Editing a nanobody against a PemK/MazF family toxin

The target was a type II toxin-antitoxin system toxin of the PemK/MazF family, from Actinomycetota, and the binder was a nanobody of 118 residues. All structures and outcomes here were computed, and none has been tested in the laboratory.

Target sequence: MPHRAEIWWAEVPGDKVRPVLVLTRERFIVRLHSVLVAPVTSRVRGIPTEVELTEQDGLPRACAANLDNLFTLRRERLRERIALLPAVRMDEVCRAYRFAAGC

Starting binder sequence: EVQLQESGGGLVQAGGSLRLSCAASGSVSNIYLDGWYRQAPGKQREVVAVIFKSGNTFYVDSVKGRFTISRDNAKNTVYLQMNSLKPEDTAVYYCNVQLERSFDDEEWGKGTLVTVSS

This is the structural model for those sequences.
Amino acid sequence: MPHRAEIWWAEVPGDKVRPVLVLTRERFIVRLHSVLVAPVTSRVRGIPTEVELTEQDGLPRACAANLDNLFTLRRERLRERIALLPAVRMDEVCRAYRFAAGC
Amino acid sequence: EVQLQESGGGLVQAGGSLRLSCAASGSVSNIYLDGWYRQAPGKQREVVAVIFKSGNTFYVDSVKGRFTISRDNAKNTVYLQMNSLKPEDTAVYYCNVQLERSFDDEEWGKGTLVTVSS
């Protein structure tokens, strides 16, 4: 069962298994067939729509959640959990999303 | 740098079995997961089976109960045992490894053709 702020290896249709960060509000995850996710990538560009993640976040190397490329996946496609981000990191994620959306 | 060598593909009649192998060499110490993917003509590449470093596995629904992924860590080799093959399993099968060092750091095999005749 995935939870908000978790990073998972996910089955992405048309692609290989990829890491994603779960954004869907916690109380709606069990009610929804799909969840909103941000891809996690090691190609860090250093732009405001990225949140850099490190070994201190429980990840193996420097990488970033990319808030410009949000998408939805069926909940069942989340296959193996990698990490859980603390609330202060999720505040950074929300700021990056607001920048990406022009809010 | 990781190199992948696939083997075991071929032509088989429906109901038959094949075992695919993917041997990894080079800088293999940080492989986090191994996977088998397939691409039929005119279709997108899809995951078939994955095995994580933890030993956890998953399979696409269409192959559950028929295919088994396994790994020999001493040989850095991942296997796909394909039983009860069907014509819709016809595809080029690719192995892929993903490294813990970098989520986008991956290697693909060149592919091995599996053809299942009716």
């Amino acid at each position: 069962m995935p939870h908000r702020a978790e990073i998972w290896w996910a089955e992405v249709p048309g692609d290989k298994v990829r890491p994603v960060l779960v954004l869907t509000r916690e109380r709606f995850i069990v009610r929804l067939h799909s969840v909103l996710v941000a891809p996690v990538t090691s190609r860090v560009r250093g732009i405001p729509t990225e949140v850099e993640l490190t070994e201190q976040d429980g990840l193996p190397r420097a990488c970033a959640a990319n808030l410009d490329n949000l998408f939805t996946l069926r909940r069942e496609r989340l296959r193996e959990r990698i990490a859980l981000l603390p609330a202060v990191r999720m505040d950074e994620v929300c700021r990056a999303y607001r920048f990406a959306a022009g809010c | 740098e990781v190199q992948l060598q696939e083997s075991g593909g071929g032509l088989v009649q429906a109901g038959g079995s094949l075992r695919l192998s993917c041997a990894a060499s080079g800088s293999v110490s940080n492989i986090y997961l191994d996977g088998w993917y397939r691409q039929a003509p005119g279709k997108q590449r899809e995951v078939v089976a994955v095995i994580f470093k933890s030993g956890n596995t998953f399979y696409v629904d269409s192959v559950k109960g028929r295919f088994t992924i396994s790994r020999d860590n001493a040989k850095n080799t991942v296997y796909l045992q394909m039983n009860s093959l069907k014509p819709e399993d016809t595809a080029v099968y690719y192995c892929n490894v993903q490294l813990e060092r970098s989520f986008d750091d991956e290697e693909w095999g060149k592919g091995t053709l599996v053809t299942v005749s009716s």

Residues are numbered sequentially along each chain, without an antibody numbering scheme. In the starting model, the binder's Y32 and L33 (CDR1), F52 (CDR2), and Q98 and F103 (CDR3) gathered around target W9. Binder S54 and N56 hydrogen-bonded to target E80, while F58 lay against target V17 and R79. In CDR3, residues 101 to 104 reached target T41, S42 and the loop around P60, and E106 formed a salt bridge with target K16. Framework Y37 hydrogen-bonded to the backbone of target V17.

Each design was built from, and compared with, the parent sequence, meaning the best design up to that point.

1. V50F likely made the nanobody a much looser binder than the parent sequence. V50, in CDR2, had only grazed target V17, and the variant could not be placed on the target with confidence. A phenyl ring may be too bulky for this spot, though there were no reliable new contacts to confirm it.

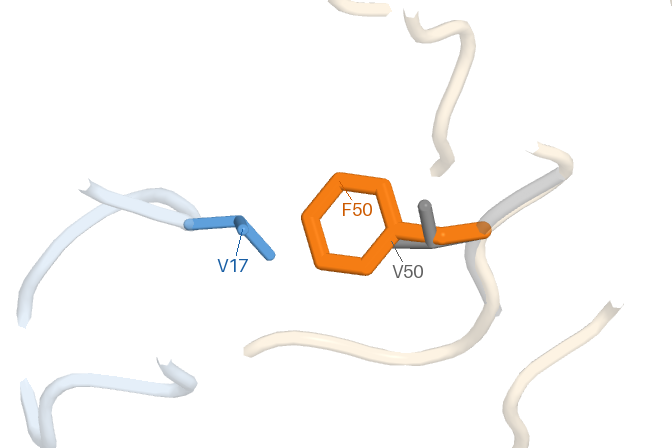
V50F near target V17, with the variant laid onto the earlier pose and the old side chain in gray, the new one in orange and the target in blue. Throughout, dashed lines are the polar contacts of just the one model drawn; a bond that most other predictions lack is treated as absent in the text.

2. The binder carrying F52Y/F58A was predicted to fall far short of the parent sequence. In CDR2, F52 had rested against target W9 and E80, and F58 against V17 and R79. One ring gained a hydroxyl and the other was removed, and no dependable pose emerged. Either edit could have been responsible.

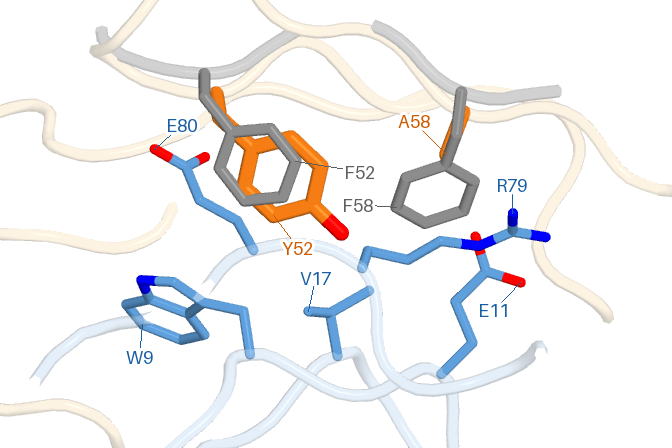
F52Y/F58A with target W9, E11, V17, R79 and E80.

3. Relative to the parent sequence, N56A weakened the modelled association with the target. The amide of N56, in CDR2, had hydrogen-bonded to target E80, which alanine's methyl group cannot do. The variant's placement was uncertain, but the result suggested that this carboxylate favors a polar partner.

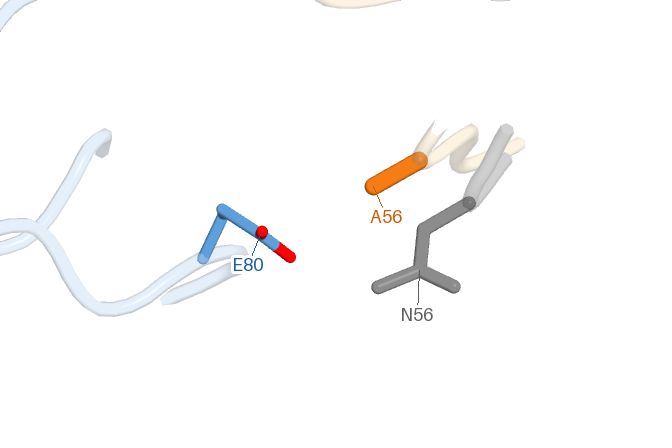
N56A beside target E80.

4. In the computational screen, F103Y/D104S was predicted to weaken binding greatly. F103 had nestled among target W9, P19, V40, L59, P60 and C63, while D104 hydrogen-bonded to T41 and the backbone of S42. No trustworthy pose was found. A hydroxyl may have been unwelcome in that nonpolar pocket, or serine too short to replace aspartate.

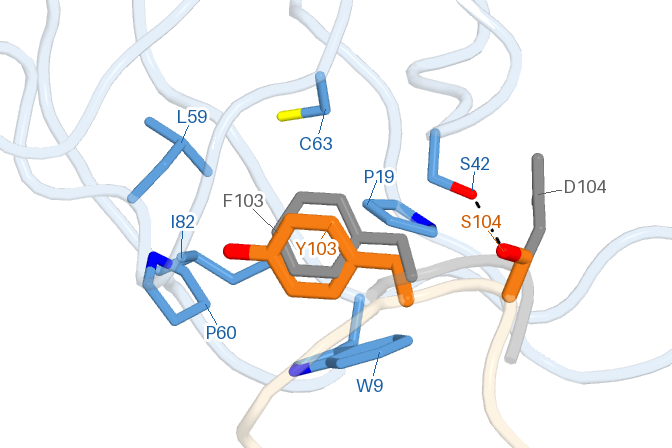
F103Y/D104S with target W9, P19, S42, L59, P60, C63 and I82.

5. Taken together, Y59D/R101S appeared to favor predicted binding, and this design became the parent sequence. Binder position 59, in CDR2, only brushed target R79 before and after. In CDR3, S101 kept the backbone hydrogen bond to target R61 without leaning against it as R101 had. Both edits made the binder more negative near target arginines, which may have helped, but their shares could not be separated.

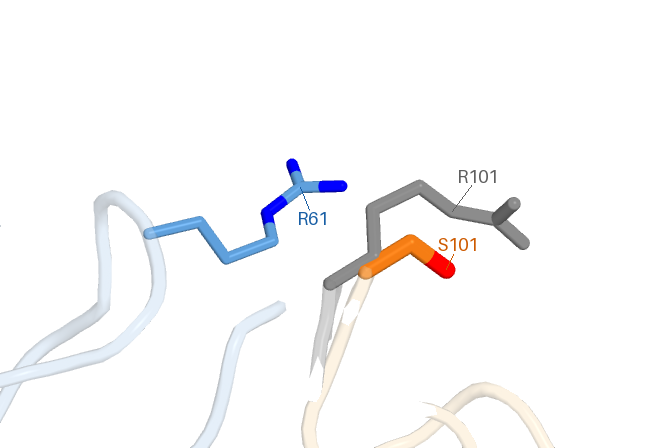
R101S next to target R61.

6. The S102W variant's affinity was estimated to be lower than that of the parent sequence. In CDR3, tryptophan gave up serine's hydrogen bond to target S42 and spread across W9, P60, R61 and I82. Meanwhile binder F103 lost touch with target P60 and C63, and D104 lost its hydrogen bond to T41. The large ring seemed to gain its contacts at its neighbors' expense.

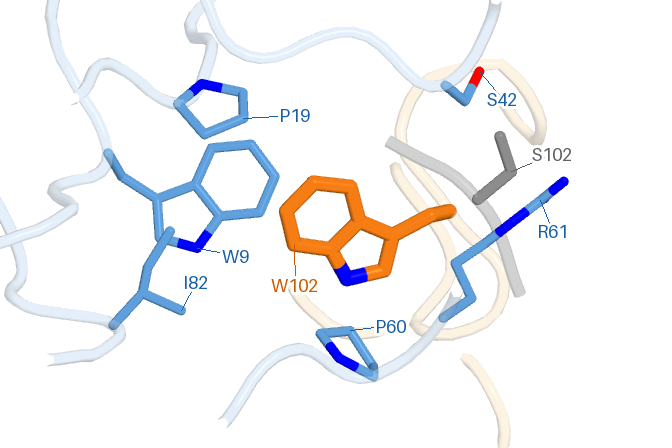
S102W among target W9, P19, S42, P60, R61 and I82.

7. D59Q/S102W likely made the binder looser than the parent sequence. Binder Q59, like the aspartate, scarcely reached target R79. W102 now lay against target L59, P60 and I82, and again F103 parted from P60 and D104 lost its hydrogen bond to T41. The resemblance to the previous design pointed to crowding by tryptophan.

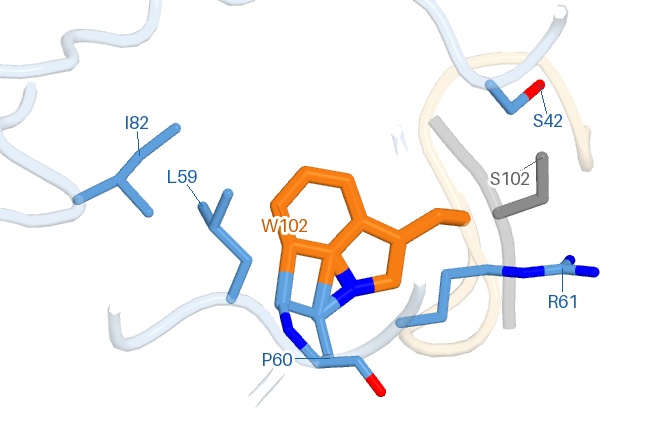
S102W with target S42, L59, P60, R61 and I82.

8. With N56F, the binder was predicted to underperform the parent sequence. The ring touched target E80 but could not hydrogen-bond to it. Binder S54 and F52 also lost their hold on E80, and E106 lost its salt bridge to target K16. New contacts from binder Y32, V47 and D59 apparently did not compensate. As with alanine, removing the amide was the probable cost.

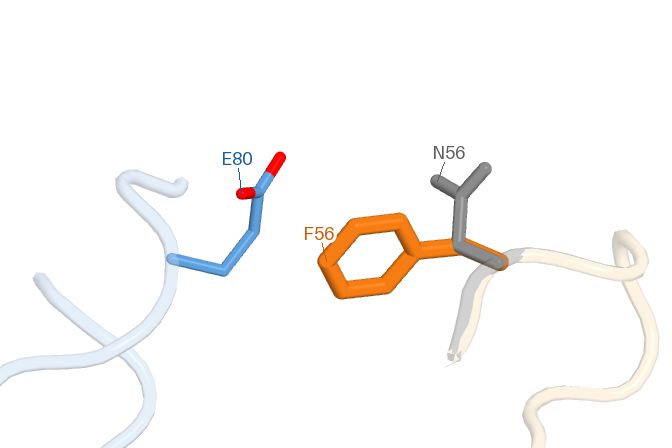
N56F beside target E80, with the old binder laid onto the new pose.

9. Compared with the parent sequence, F52Y/S54G sharply weakened the computed association. Glycine removed the hydroxyl that had bonded to target E80, and tyrosine altered the ring lying against W9 and E80. The variant had no convincing pose. F52Y had now appeared in two poorly ranked designs, though with a companion edit each time.

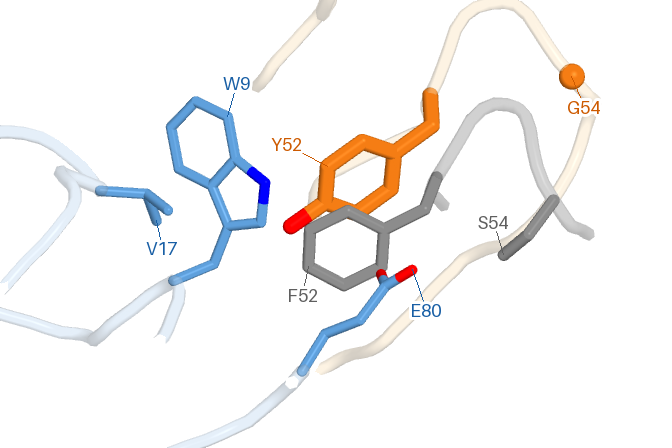
F52Y/S54G with target W9, V17 and E80.

10. E100D/E106D was predicted to leave binding about unchanged, and the parent sequence was kept. Both CDR3 edits shortened an acidic side chain while preserving its charge. Position 100 stayed at the fringe, near target R61 instead of P60, and D106 retained the salt bridge to target K16. That pairing seemed to tolerate either length, perhaps because lysine is flexible.

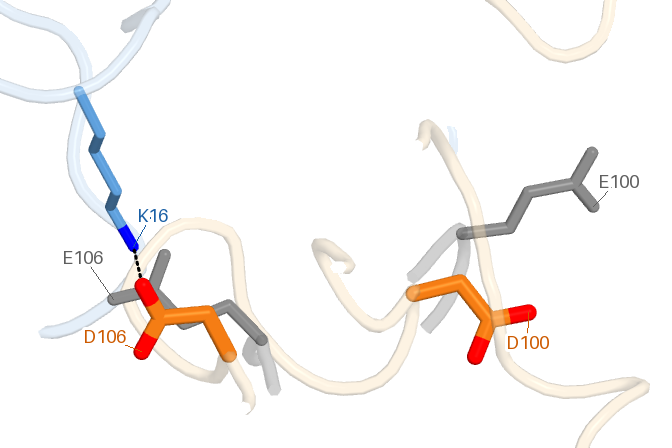
E100D/E106D with target K16.

11. As a pair, D34M/S102A appeared to improve modelled binding, and both edits were carried forward. Position 34, in CDR1, had no consistent target contact with either side chain. A102 lost serine's hydrogen bond to target S42, and D104 lost its bond to T41, but F103 gained contact with target I82. Alanine may have let the loop settle, or methionine may have steadied the binder itself. The contacts did not distinguish these possibilities.

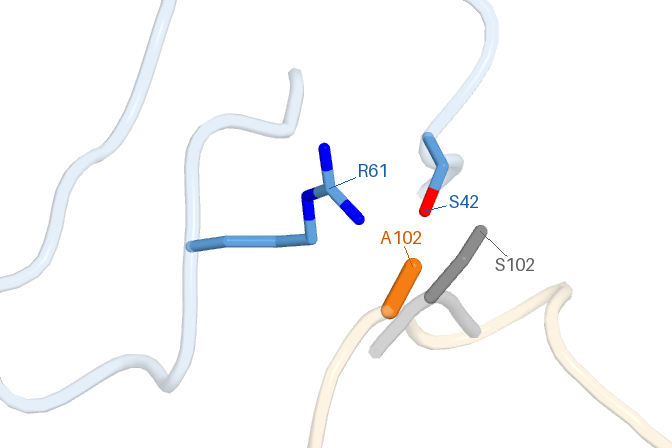
S102A near target S42 and R61.

12. The L33F variant's affinity was estimated to be far higher than that of the parent sequence, which it replaced. In CDR1, leucine had touched target W9, whereas phenylalanine reached both W9 and V17. The larger, flat side chain probably filled the nonpolar space between them more completely. The predicted gain came despite the loss of a hydrogen bond from binder D104 to target S42.

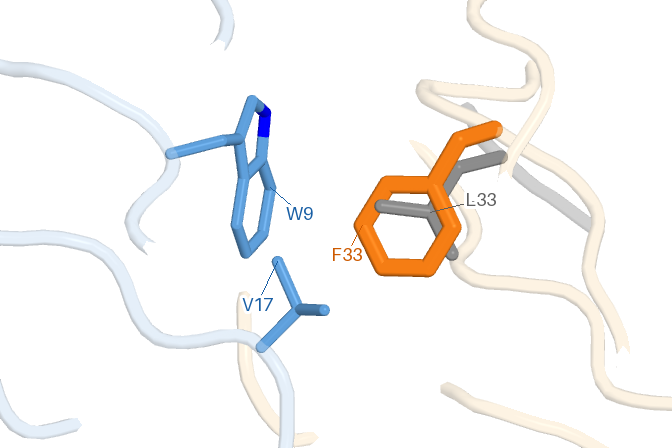
L33F with target W9 and V17.

13. Y32L/F58V likely made for a much looser binder than the parent sequence. Y32 had spanned target W9, P60 and I82, but leucine reached only W9. V58 kept target E11 and R79 while losing V17, which binder V50 now touched. Both edits traded a ring for a smaller side chain, and the lost coverage plausibly explained the drop.

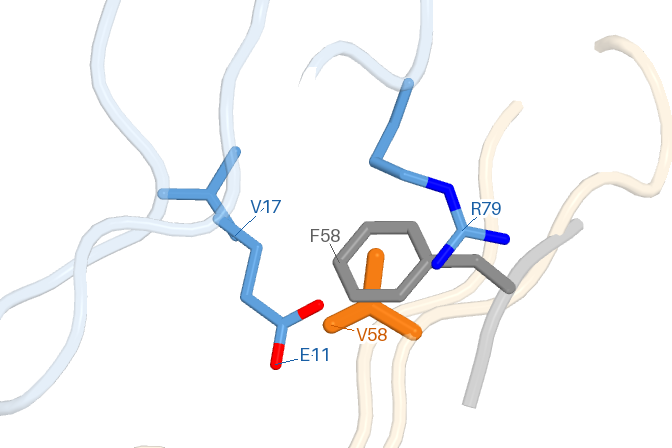
F58V with target E11, V17 and R79.

14. The binder carrying E100I/S101D was predicted to do far worse than the parent sequence. Both CDR3 positions remained on the margin of the target's P60 loop. Elsewhere, binder D61 came close to the like-charged target E76, and D104 gained a backbone hydrogen bond to target S42. Repulsion may have contributed, but the contacts did not clearly explain so large a change.

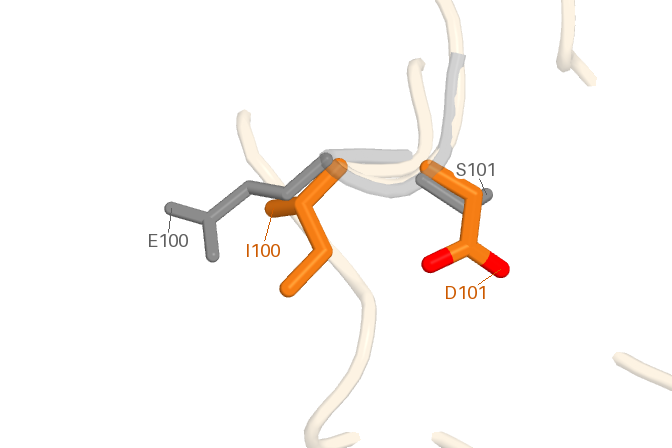
E100I/S101D, with no target residue close enough to be drawn.

15. Relative to the parent sequence, F58W/F103I greatly weakened the predicted association. W58 met the same target residues as phenylalanine had: E11, V17 and R79. I103 lost target W9, L59 and I82 and picked up T41 and S42. Isoleucine's poorer reach across the pocket was the more visible change, although a cost from tryptophan could not be excluded.

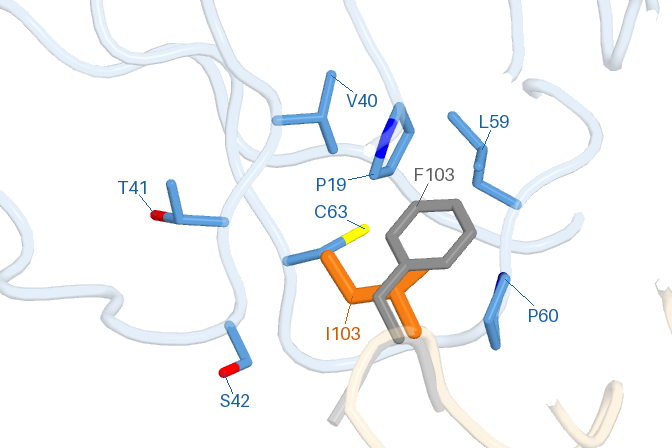
F103I among target P19, V40, T41, S42, L59, P60 and C63.

16. The screen predicted that A102P/F103Y would weaken binding severely. P102 remained at the edge of the interface by target R61, while Y103 kept only target P60 from the pocket that phenylalanine had filled. The hydroxyl may have resisted burial, consistent with design 4, but proline could also have bent CDR3 away.

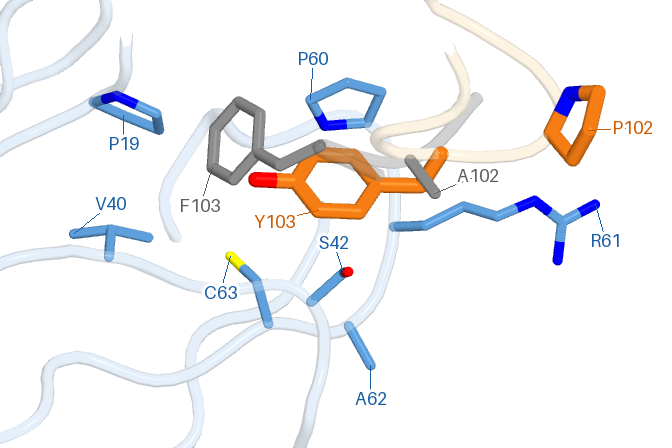
A102P/F103Y with target P19, V40, S42, P60, R61, A62 and C63, the old binder laid onto the new pose.

17. Taken on its own, F58I appeared to disfavor computed binding. Isoleucine still touched target E11, V17 and R79, and binder T57 gained a backbone hydrogen bond to R79, so no lost partner accounted for the result. A flat ring may cover this patch better than a branched side chain does.

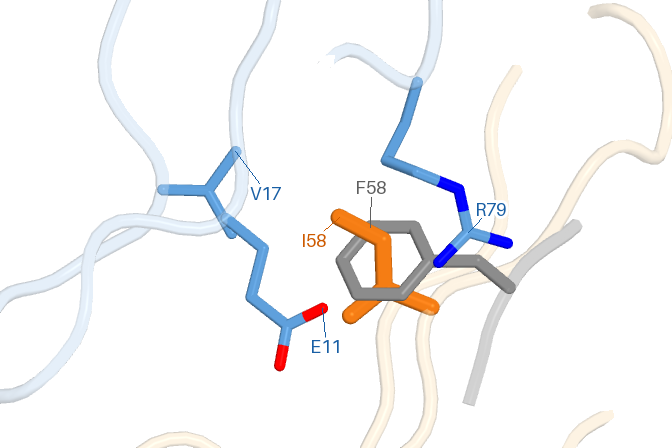
F58I with target E11, V17 and R79.

18. The V50E/F58M variant's affinity was estimated to be far below that of the parent sequence. Glutamate brought a charge to a position beside the nonpolar target V17, and methionine replaced the ring that had covered E11, V17 and R79. With no reliable pose to inspect, either change remained a plausible cause.

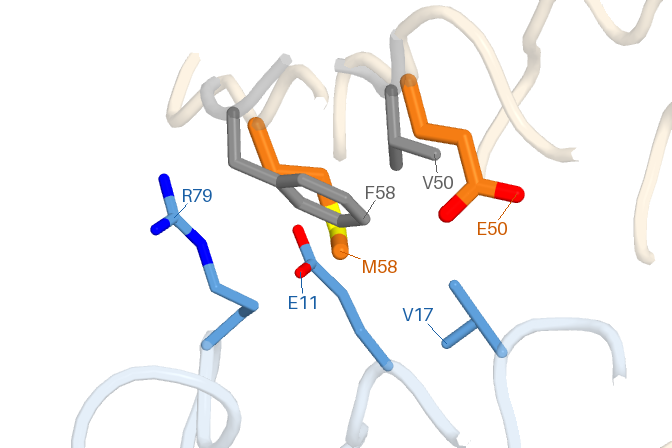
V50E/F58M with target E11, V17 and R79.

19. F52Y likely made the binder far looser than the parent sequence. Tyrosine kept phenylalanine's contacts with target W9, R79 and E80, but binder F58 lost target V17, while V47 gained E11. The added hydroxyl may have been hard to accommodate and nudged CDR2 aside. This edit could therefore have contributed to the results of designs 2 and 9 as well.

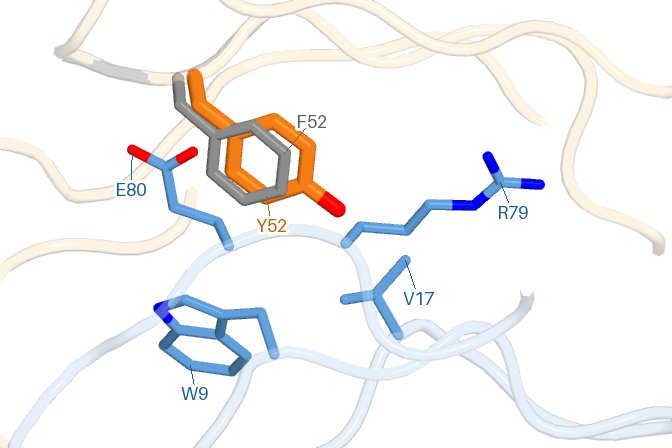
F52Y with target W9, V17, R79 and E80.

The best design overall was design 12, which carried L33F/D34M/Y59D/R101S/S102A. It was predicted to bind far better than the starting nanobody, and its interface was modelled with confidence.

Final binder sequence: EVQLQESGGGLVQAGGSLRLSCAASGSVSNIYFMGWYRQAPGKQREVVAVIFKSGNTFDVDSVKGRFTISRDNAKNTVYLQMNSLKPEDTAVYYCNVQLESAFDDEEWGKGTLVTVSS

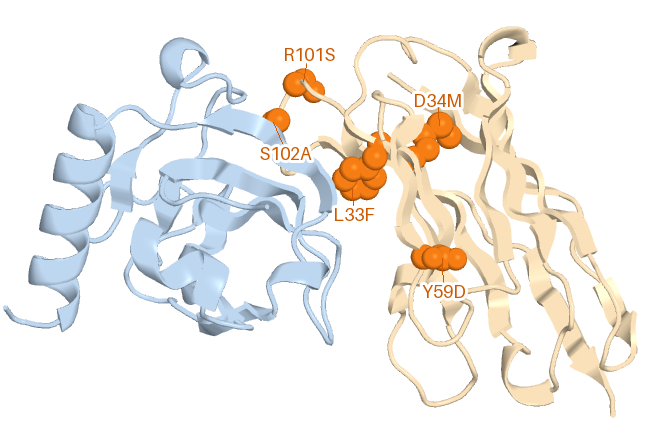
The final complex, with the target in pale blue, the binder in pale orange and the side chains that differ from the start as orange spheres.

For this target, the predictions favored a cluster of aromatic side chains around W9. Phenylalanine at binder position 33 bridged target W9 and V17 and gave the clearest gain from a single edit. F52 was preferred to tyrosine, and F58 to isoleucine over target E11, V17 and R79. Y32 reached toward target P60 and I82, and F103 filled the pocket lined by P19, V40, L59, P60 and C63, although these two were only ever changed alongside other positions.

Around that core, the models favored hydrogen-bond donors facing target E80, particularly binder N56, with S54 beside it. Either glutamate or aspartate at binder position 106 paired with target K16. Small residues at 101 and 102 accompanied predicted gains, as did M34 and D59, though none was tested alone. The predictions argued against bulk at binder positions 50 and 102, a nonpolar residue at 56, a hydroxyl on the ring at 52 and, less certainly, a hydroxyl at 103 or a charge at 50.